Q: The target is an archaeal death-on-curing family toxin from a type II toxin-antitoxin system, possibly just one domain of it: MWEKISVKDILSINQQFDRGSVVNKGSLEYALKQANQTKSWLKACALLVRAVLIDHVFEEGNKRTAAGIMVAFFEQQQLTYDPELVAKTITDILMKNITSITQIERRITHAIIR

The starting binder is a nanobody: EVQLVESGGGVVQPGGSLRLSCAASGFTSGVLVMYWYRQAAGIERELIASITVTGRIRYADSVKGRFTISRDNSENTMYLQMNSLRAEDTGLYYCVKKLFFGRYSIRLYYVWGQGTLVTVSS

Co-folded model of the target and the binder:
């Protein structure tokens, strides 16, 4: 089981480097609803990462927000991860236009060490 | 460049209390996680507490119920309240932050403070 995540949590991540200005509220709300319905932390993470990266949820800082989301989930799960692979995961999802949740999940796990 | 400075360490009797602070100098470009580590002589560094930007907190079993991590959201200053101190709590306490390399970079790195010494002795 994983601790559920709110709009405020996602905004707080973006607010570390921007204003938390949401330009696609519908995609954010939909992704949060889906994320909070699953028991899989990995699926929840993938749903939110996809929304932020692909649906361009924030005015600025979507890549860094997605990286922050991955870090937040990894820390909650007490996982060790490679910060460089976190960055690579974000870049790969965007460059290859990966929209499959299953494929995003697999790429997220590639950043985990162990 | 970011530098972290711990303060609040010192000599205290068993059962006593100390409060550690961690302040940053320089520009921070997004702090995602803040940690307290400690290192006693002859052993590896131990993660004792962490707090994420979303407010999620974790403690090592060895300090649960005795130590409390907190932060000031507006300044990104971190604190560690240490109560009921024991001899085995003696060590060098490090503040660590995970943050983005720069304002427009998604690369992450750790910044370590120099440490503040806590000595618990009669």
């Amino acid at each position: 089981m994983w601790e559920k995540i709110s709009v405020k949590d996602i905004l707080s991540i973006n607010q570390q480097f921007d204003r938390g200005s949401v330009v696609n509220k519908g995609s954010l709300e939909y992704a949060l609803k889906q994320a909070n319905q699953t028991k899989s932390w990995l699926k929840a993470c993938a749903l939110l990462v996809r929304a932020v990266l692909i649906d361009h949820v924030f005015e600025e800082g979507n890549k860094r927000t997605a990286a922050g989301i991955m870090v937040a989930f990894f820390e909650q799960q007490q996982l060790t991860y490679d910060p460089e692979l976190v960055a690579k995961t974000i870049t790969d999802i965007l460059m290859k236009n990966i929209t499959s949740i299953t494929q995003i999940e697999r790429r997220i796990t590639h950043a985990i060490i162990r | 460049e970011v530098q972290l400075v711990e303060s609040g360490g010192g000599v205290v009797q068993p059962g006593g209390s100390l409060r550690l602070s961690c302040a940053a100098s320089g520009f921070t470009s997004g702090v995602l996680v803040m940690y307290w580590y400690r290192q006693a002589a002859g052993i590896e560094r131990e993660l004792i507490a962490s707090i994420t930007v979303t407010g999620r907190i974790r403690y090592a079993d060895s300090v649960k119920g005795r130590f409390t991590i907190s932060r000031d959201n507006s300044e990104n200053t971190m604190y560690l309240q240490m109560n009921s101190l024991r001899a085995e709590d003696t060590g060098l306490y490090y503040c660590v932050k995970k943050l983005f390399f720069g304002r427009y970079s998604i690369r992450l790195y750790y910044v370590w403070g120099q440490g503040t010494l806590v000595t618990v002795s009669s």

With residues numbered sequentially along each chain, how does it sit on the target?

A: All structures and binding outcomes here are computed, and none has been tested experimentally. In the binder's CDR1, Leu32 rests on target Gly68 and Val71, while Val33 and Tyr35 meet target Glu75. In CDR2, Val53 and Thr54 lie along the target helix bearing Ile13, and Arg56 pairs with target Glu3 and Asp9. In CDR3, Lys98 reaches target Glu75 and Tyr81, Phe100 and Ile106 lie against target Arg64 and nearby nonpolar residues, and Arg107 pairs with target Glu84.

Q: If the binder's only changes were Tyr35 to Asn, Thr54 to Phe and Leu108 to Trp, would binding remain the same?

A: No, it is predicted to decrease. Originally, Tyr35 hydrogen-bonds to target Glu75, Thr54 rests on target Asp9 and Ile13, and Leu108 grazes the surface. The candidate cannot be placed reliably, so lost reach at 35 and crowding by the larger rings are only possible explanations.

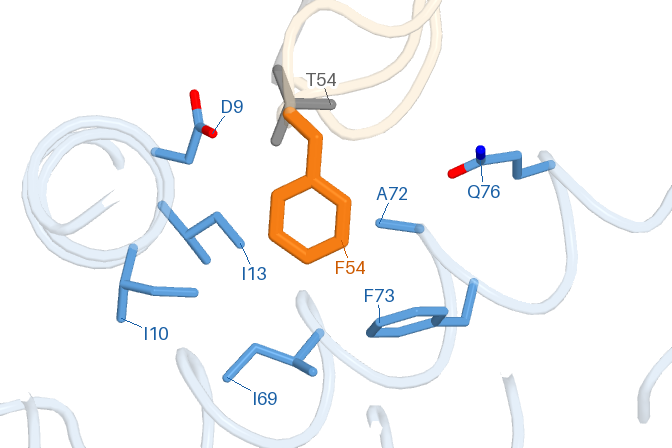
Binder Thr54 to Phe near target Asp9 and Ile13, with the old side chain gray, the new one orange and target residues blue. These views use one predicted model apiece and draw its polar contacts as dashes; the discussion ignores those that don't recur across predictions.

Q: Is the Ile106 to Pro candidate an improvement over the running best, still the starting design?

A: No, it is a predicted step backward. Ile106 fits against target Lys63, Arg64, Ala87 and Ile90, whereas proline only brushes Ala87. Binder Arg103 also loses its backbone hydrogen bond to target Arg64. New contacts from binder Leu32 and Leu108 apparently do not compensate.

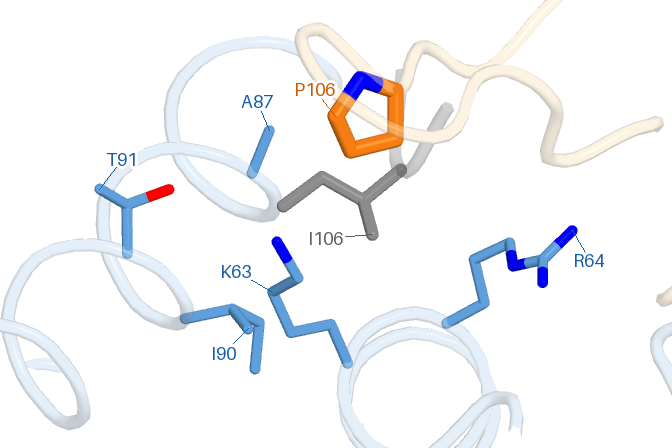
Binder Ile106 to Pro beside target Lys63, Arg64, Ala87 and Ile90.

Q: How is the thermodynamic favourability of binding affected by Val33 to Glu, Arg56 to Asn and Arg58 to Asn?

A: It is predicted to fall sharply, with no dependable pose. Glu33 would put a negative charge beside target Glu75, Asn56 cannot keep the salt bridges to target Glu3 and Asp9, and Asn58 may not reach target Gln78 as arginine does. Any of these could contribute.

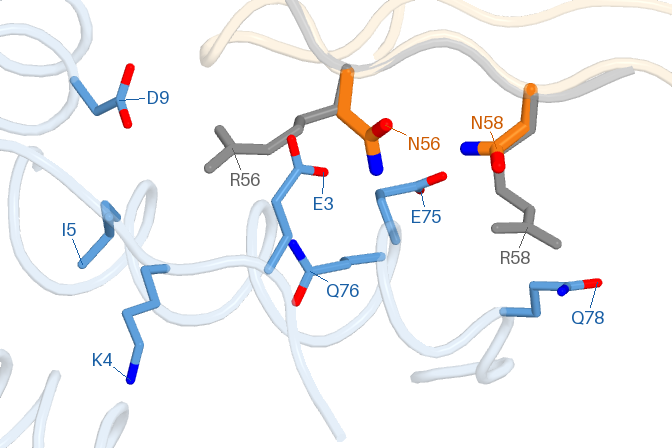
Binder Arg56 to Asn and Arg58 to Asn, laid onto the earlier pose near target Glu3, Asp9 and Gln78.

Q: Does Phe101 to Lys confer improved recognition of the target?

A: Yes, predicted recognition improves greatly, and this becomes the running best. Neither residue contacts the target steadily. Binder Arg56 gains contact with target Gln76 and loses its salt bridge to target Asp9, which does not explain the gain.

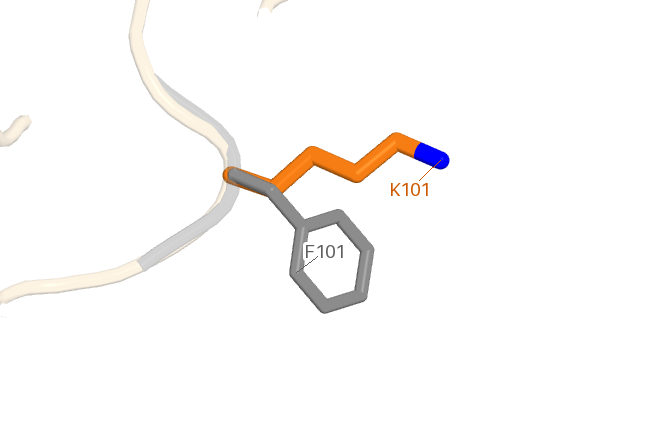
Binder Phe101 to Lys, with no target residue close enough to be drawn.

Q: Will Gly30 to Phe, Val53 to Asn and Leu108 to Val let the binder engage the target more strongly?

A: No, far less strongly in the prediction, and the binder's placement becomes uncertain. Gly30 and Leu108 only skim the target, while Val53 nestles against target Ile13 and Gln16. A polar amide may suit that spot poorly, though its effect cannot be separated from the others.

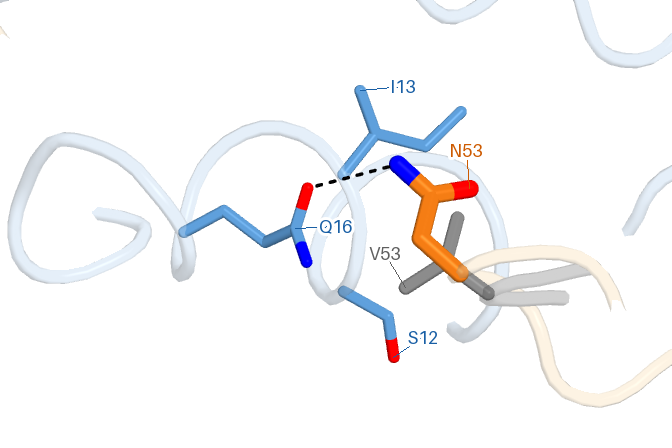
Binder Val53 to Asn beside target Ser12, Ile13 and Gln16.

Q: If Val33 to Arg were the only difference from the running best, would binding remain the same?

A: No, predicted binding drops steeply. Val33 lies against target Glu75, so an opposite charge might seem attractive, yet no reliable pose emerges. The site probably lacks room for arginine.

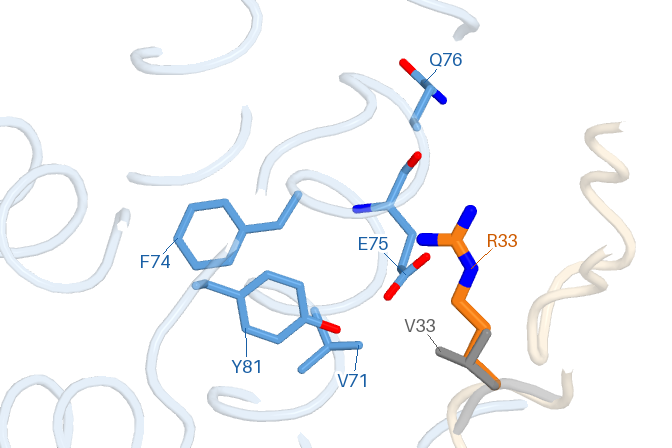
Binder Val33 to Arg, laid onto the earlier pose near target Val71, Glu75 and Tyr81.

Q: Is the Leu32 to Ile candidate an improvement over the running best?

A: No, it is computed to be a step backward. Both isomers touch target Gly68 and Val71. Binder Arg56 trades its contact with target Gln76 for bonds to target Asp9 and the Lys4 backbone. These contacts give no clear reason for the decline.

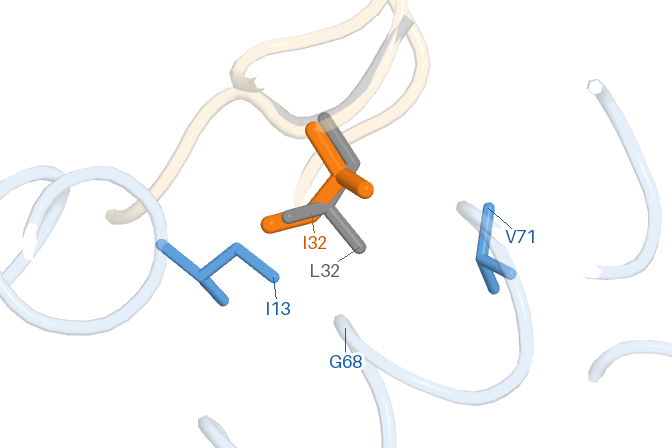
Binder Leu32 to Ile beside target Ile13, Gly68 and Val71.

Q: How do Ser29 to Glu, Arg58 to Leu and Tyr104 to Arg affect the favourability of binding?

A: It is essentially unaffected in the prediction, so the running best stays. Positions 29 and 104 make only glancing contact before and after, and Leu58 leans on target Gln78 as arginine does. These positions seem tolerant, although opposing effects could cancel.

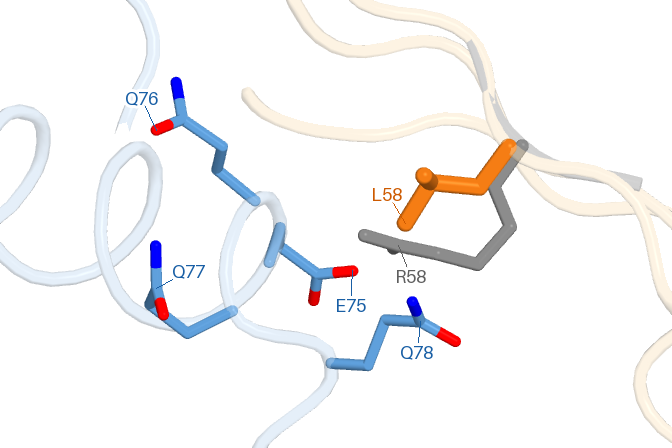
Binder Arg58 to Leu near target Glu75, Gln76 and Gln78.

Q: Does Val53 to Leu improve recognition of the target?

A: No, predicted recognition worsens greatly. Leucine keeps valine's contacts with target Ile13 and Gln16 and adds Ser12, while binder Val31 gains a backbone hydrogen bond to target Gln16. The contacts do not explain the loss, but the longer side chain may fit this helix less comfortably.

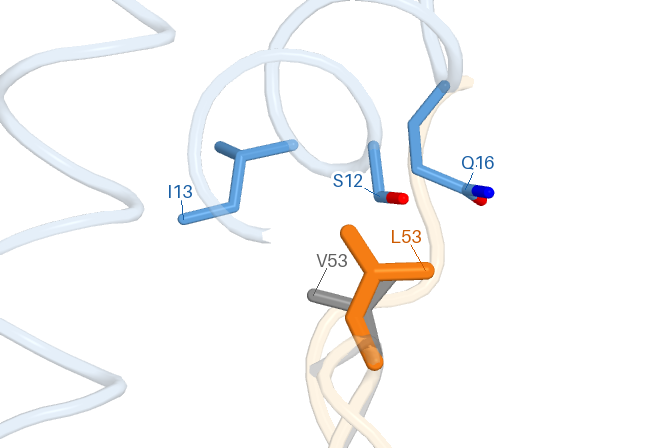
Binder Val53 to Leu beside target Ser12, Ile13 and Gln16.

Q: Will Leu32 to Ile, Lys98 to Gln and Tyr109 to Arg let the binder engage more strongly?

A: Yes, more strongly as modelled, and all three carry forward. Gln98 keeps the hydrogen bond to target Tyr81 but gives up lysine's packing there and its salt bridge to target Glu75. Ile32 keeps leucine's partners, and position 109 has no steady contact either way. Elsewhere, binder Val53 gains a backbone hydrogen bond to target Ser12, and binder Tyr110 settles against target Pro83. No single change can take the credit.

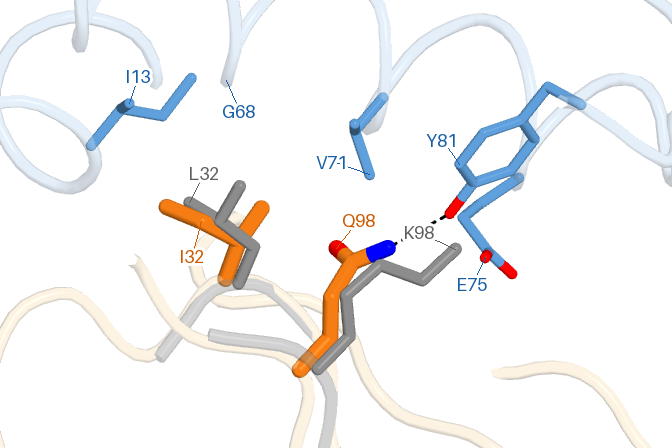
Binder Leu32 to Ile and Lys98 to Gln near target Gly68, Val71, Glu75 and Tyr81.

Q: If Arg56 to Lys, Phe100 to Gly and Leu108 to Ile were the only differences, would binding remain the same?

A: No, a large decrease is predicted, with no trustworthy pose. In the running best, Arg56 pairs with target Glu3, Leu108 makes light contact, and Phe100 covers target Phe17, Arg64 and Ala67. Glycine removes that ring and loosens the backbone, making it a plausible but unproven cause.

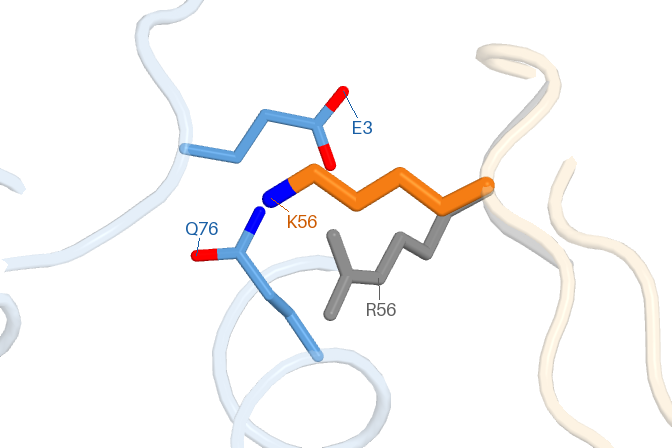
Binder Arg56 to Lys, laid onto the earlier pose near target Glu3 and Gln76.

Q: Is changing Ile32 to Leu an improvement over the running best?

A: No, it is predicted to be on par, and Ile32 stays. Contacts with target Gly68 and Val71 persist. Binder Lys101 gains a salt bridge to target Glu84, while binder Val53 lets go of target Ser12. This suggests that the earlier joint gain comes from Gln98, Arg109 or both.

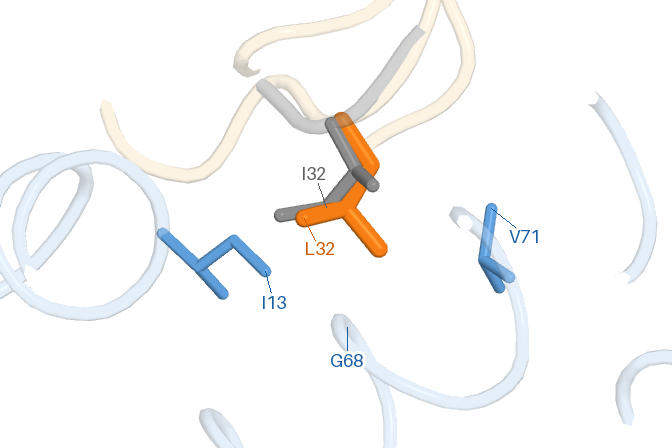
Binder Ile32 to Leu beside target Ile13, Gly68 and Val71.

Q: How is the favourability of binding affected by Tyr35 to Arg, Val53 to Arg and Tyr110 to Ile?

A: It goes far down in the prediction. Arg35 replaces a hydrogen bond to target Glu75 with a salt bridge, and Arg53 adds a hydrogen bond to target Gln16, but Ile110 loses tyrosine's contact with target Pro83. The cost of accommodating bulky charges and stripping their water may outweigh the new bonds.

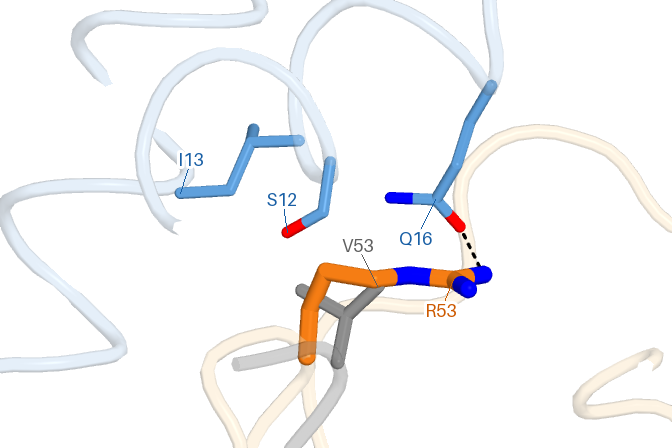
Binder Val53 to Arg beside target Ser12, Ile13 and Gln16.

Q: Does Gln98 to Leu confer improved recognition?

A: Yes, predicted recognition improves, and Leu98 joins the running best. Glutamine's hydrogen bond to target Tyr81 gives way to packing against target Val71, Tyr81 and Pro83. This largely nonpolar patch appears to suit a hydrocarbon side chain, even though binder Val53 loses its backbone bond to target Ser12.

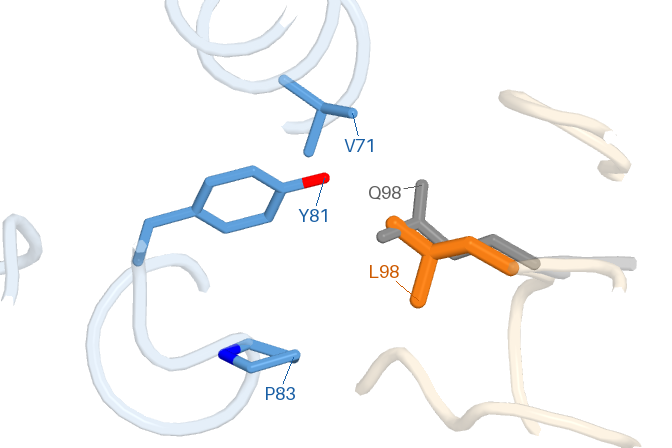
Binder Gln98 to Leu beside target Val71, Tyr81 and Pro83.

Q: Will Thr54 to Ser, Ile106 to Pro and Tyr110 to Gln let the binder engage more strongly?

A: No, it is expected to engage less strongly. Ser54 gains a hydrogen bond to target Asp9 but leaves Ile13. Pro106 keeps target Lys63, Ala87 and Ile90 but loses Arg64, and Gln110 no longer holds target Pro83. Each change sheds some packing, which may add up to the decline.

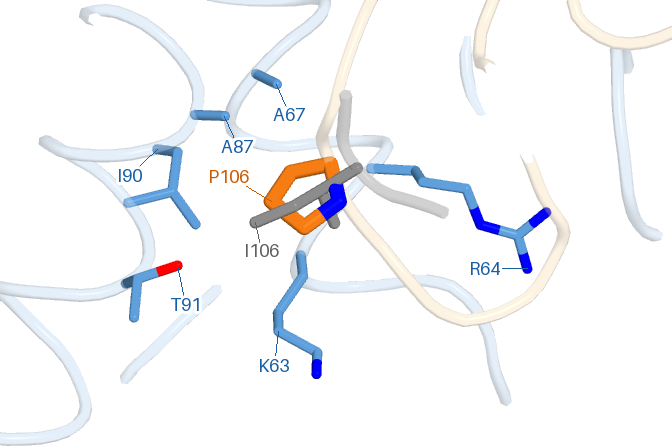
Binder Ile106 to Pro near target Lys63, Arg64, Ala87 and Ile90.

Q: If Val33 to Leu were the only difference, would binding remain the same?

A: No, computed binding decreases greatly. Leucine reaches target Val71 as well as Glu75, and binder Arg58 gains hydrogen bonds to the target backbone. However, binder Ile32 loses its packing against target Gly68, as does binder Tyr35 against target Glu75. As with arginine here, extra bulk is the likely problem.

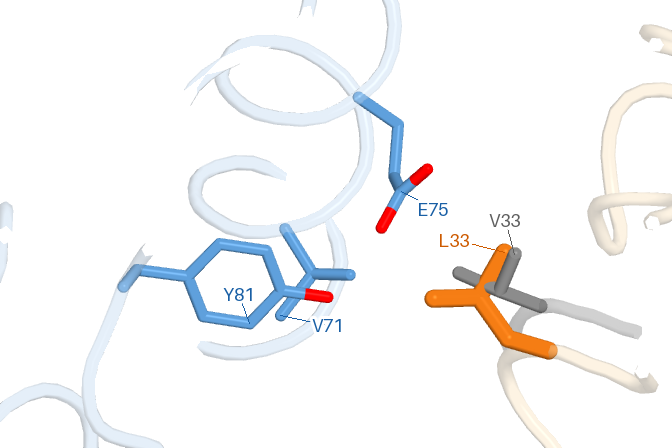
Binder Val33 to Leu beside target Val71, Glu75 and Tyr81.

Q: Is the Leu99 to Ile candidate an improvement over the running best?

A: No, it is modelled as on par, so Leu99 stays. Neither side chain has a steady target partner, which fits the result. A binder backbone hydrogen bond to target Gln16 shifts from Gly30 to Val31.

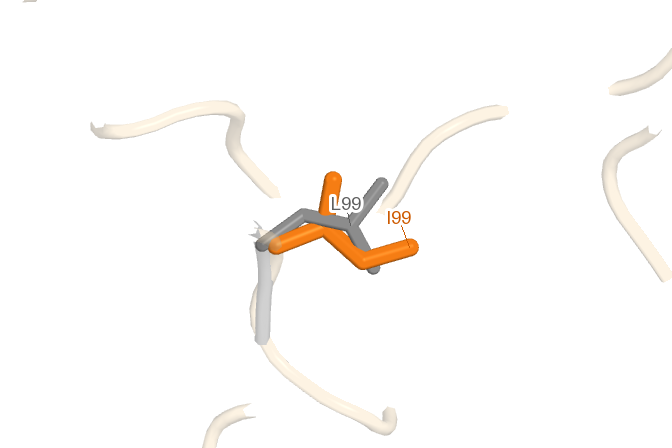
Binder Leu99 to Ile, with no target residue close enough to be drawn.

Q: How do Val53 to Ile, Leu98 to Asn and Leu108 to Ile affect the favourability of binding?

A: It is predicted to drop sharply. Asn98 exchanges leucine's packing against target Val71, Tyr81 and Pro83 for a hydrogen bond to Tyr81. Ile53 loses target Ser12, and position 108 remains in light contact. The result fits leucine's advantage over glutamine at 98, but the other changes may share responsibility.

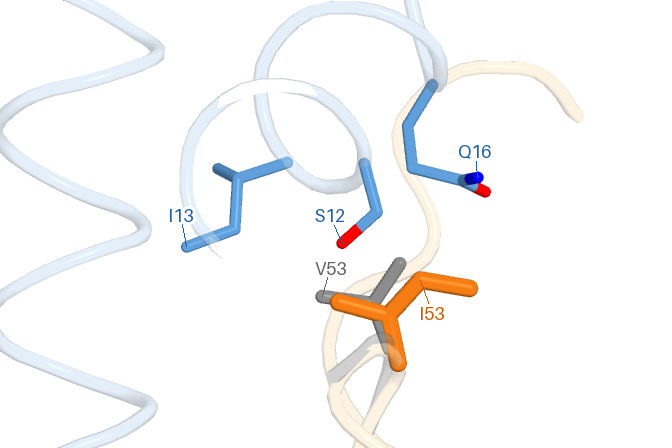
Binder Val53 to Ile beside target Ser12, Ile13 and Gln16.

Q: Does Arg56 to Lys alone improve recognition?

A: No, predicted recognition is about the same, and Arg56 stays. Lysine keeps the salt bridge to target Glu3 without the hydrogen bond to the backbone of target Lys4, so the charge may be enough. The earlier loss involving Lys56 therefore more likely stems from Gly100, Ile108 or both.

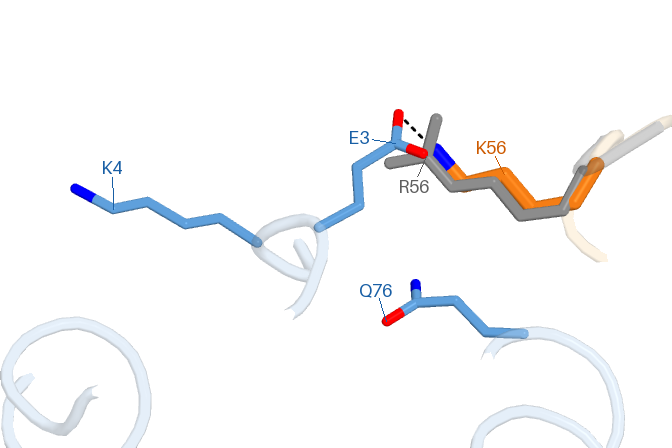
Binder Arg56 to Lys near target Glu3, Lys4 and Gln76.

Q: Which design ranks best overall?

A: The one carrying Leu32 to Ile, Lys98 to Leu, Phe101 to Lys and Tyr109 to Arg. Its interface is confidently modelled, and it is predicted to bind far better than the start: EVQLVESGGGVVQPGGSLRLSCAASGFTSGVIVMYWYRQAAGIERELIASITVTGRIRYADSVKGRFTISRDNSENTMYLQMNSLRAEDTGLYYCVKLLFKGRYSIRLRYVWGQGTLVTVSS

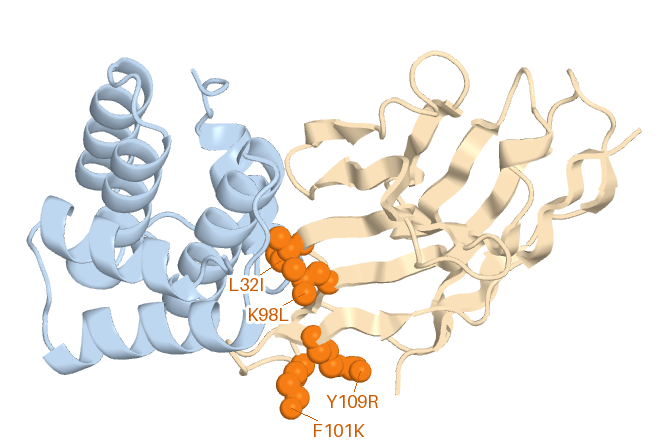
The final complex, with the target pale blue, the binder pale orange and side chains that differ from the start as orange spheres.

Q: What does this target want from a binder?

A: The predictions favour closely sized nonpolar side chains: valine at binder 33 against target Glu75, valine at 53 against target Ile13 and Gln16, leucine at 98 on target Val71, Tyr81 and Pro83, and isoleucine at 106 against target Arg64 and Ile90. Binder Phe100 and Tyr110 add aromatic packing, though neither is varied alone. At binder 32, leucine matches or beats isoleucine, depending on the surrounding sequence.

Around that core, the favoured designs keep binder Tyr35 bonded to target Glu75, a positive residue at binder 56 for target Glu3, and binder Arg107 for target Glu84. Lysine is strongly preferred to phenylalanine at binder 101, for reasons the contacts leave open.

The predictions argue against larger side chains at binder 33 and 53, proline at 106, and polar amides in place of Leu98. An added hydrogen bond or salt bridge does not reliably improve predicted binding here, especially when it comes at the expense of packing.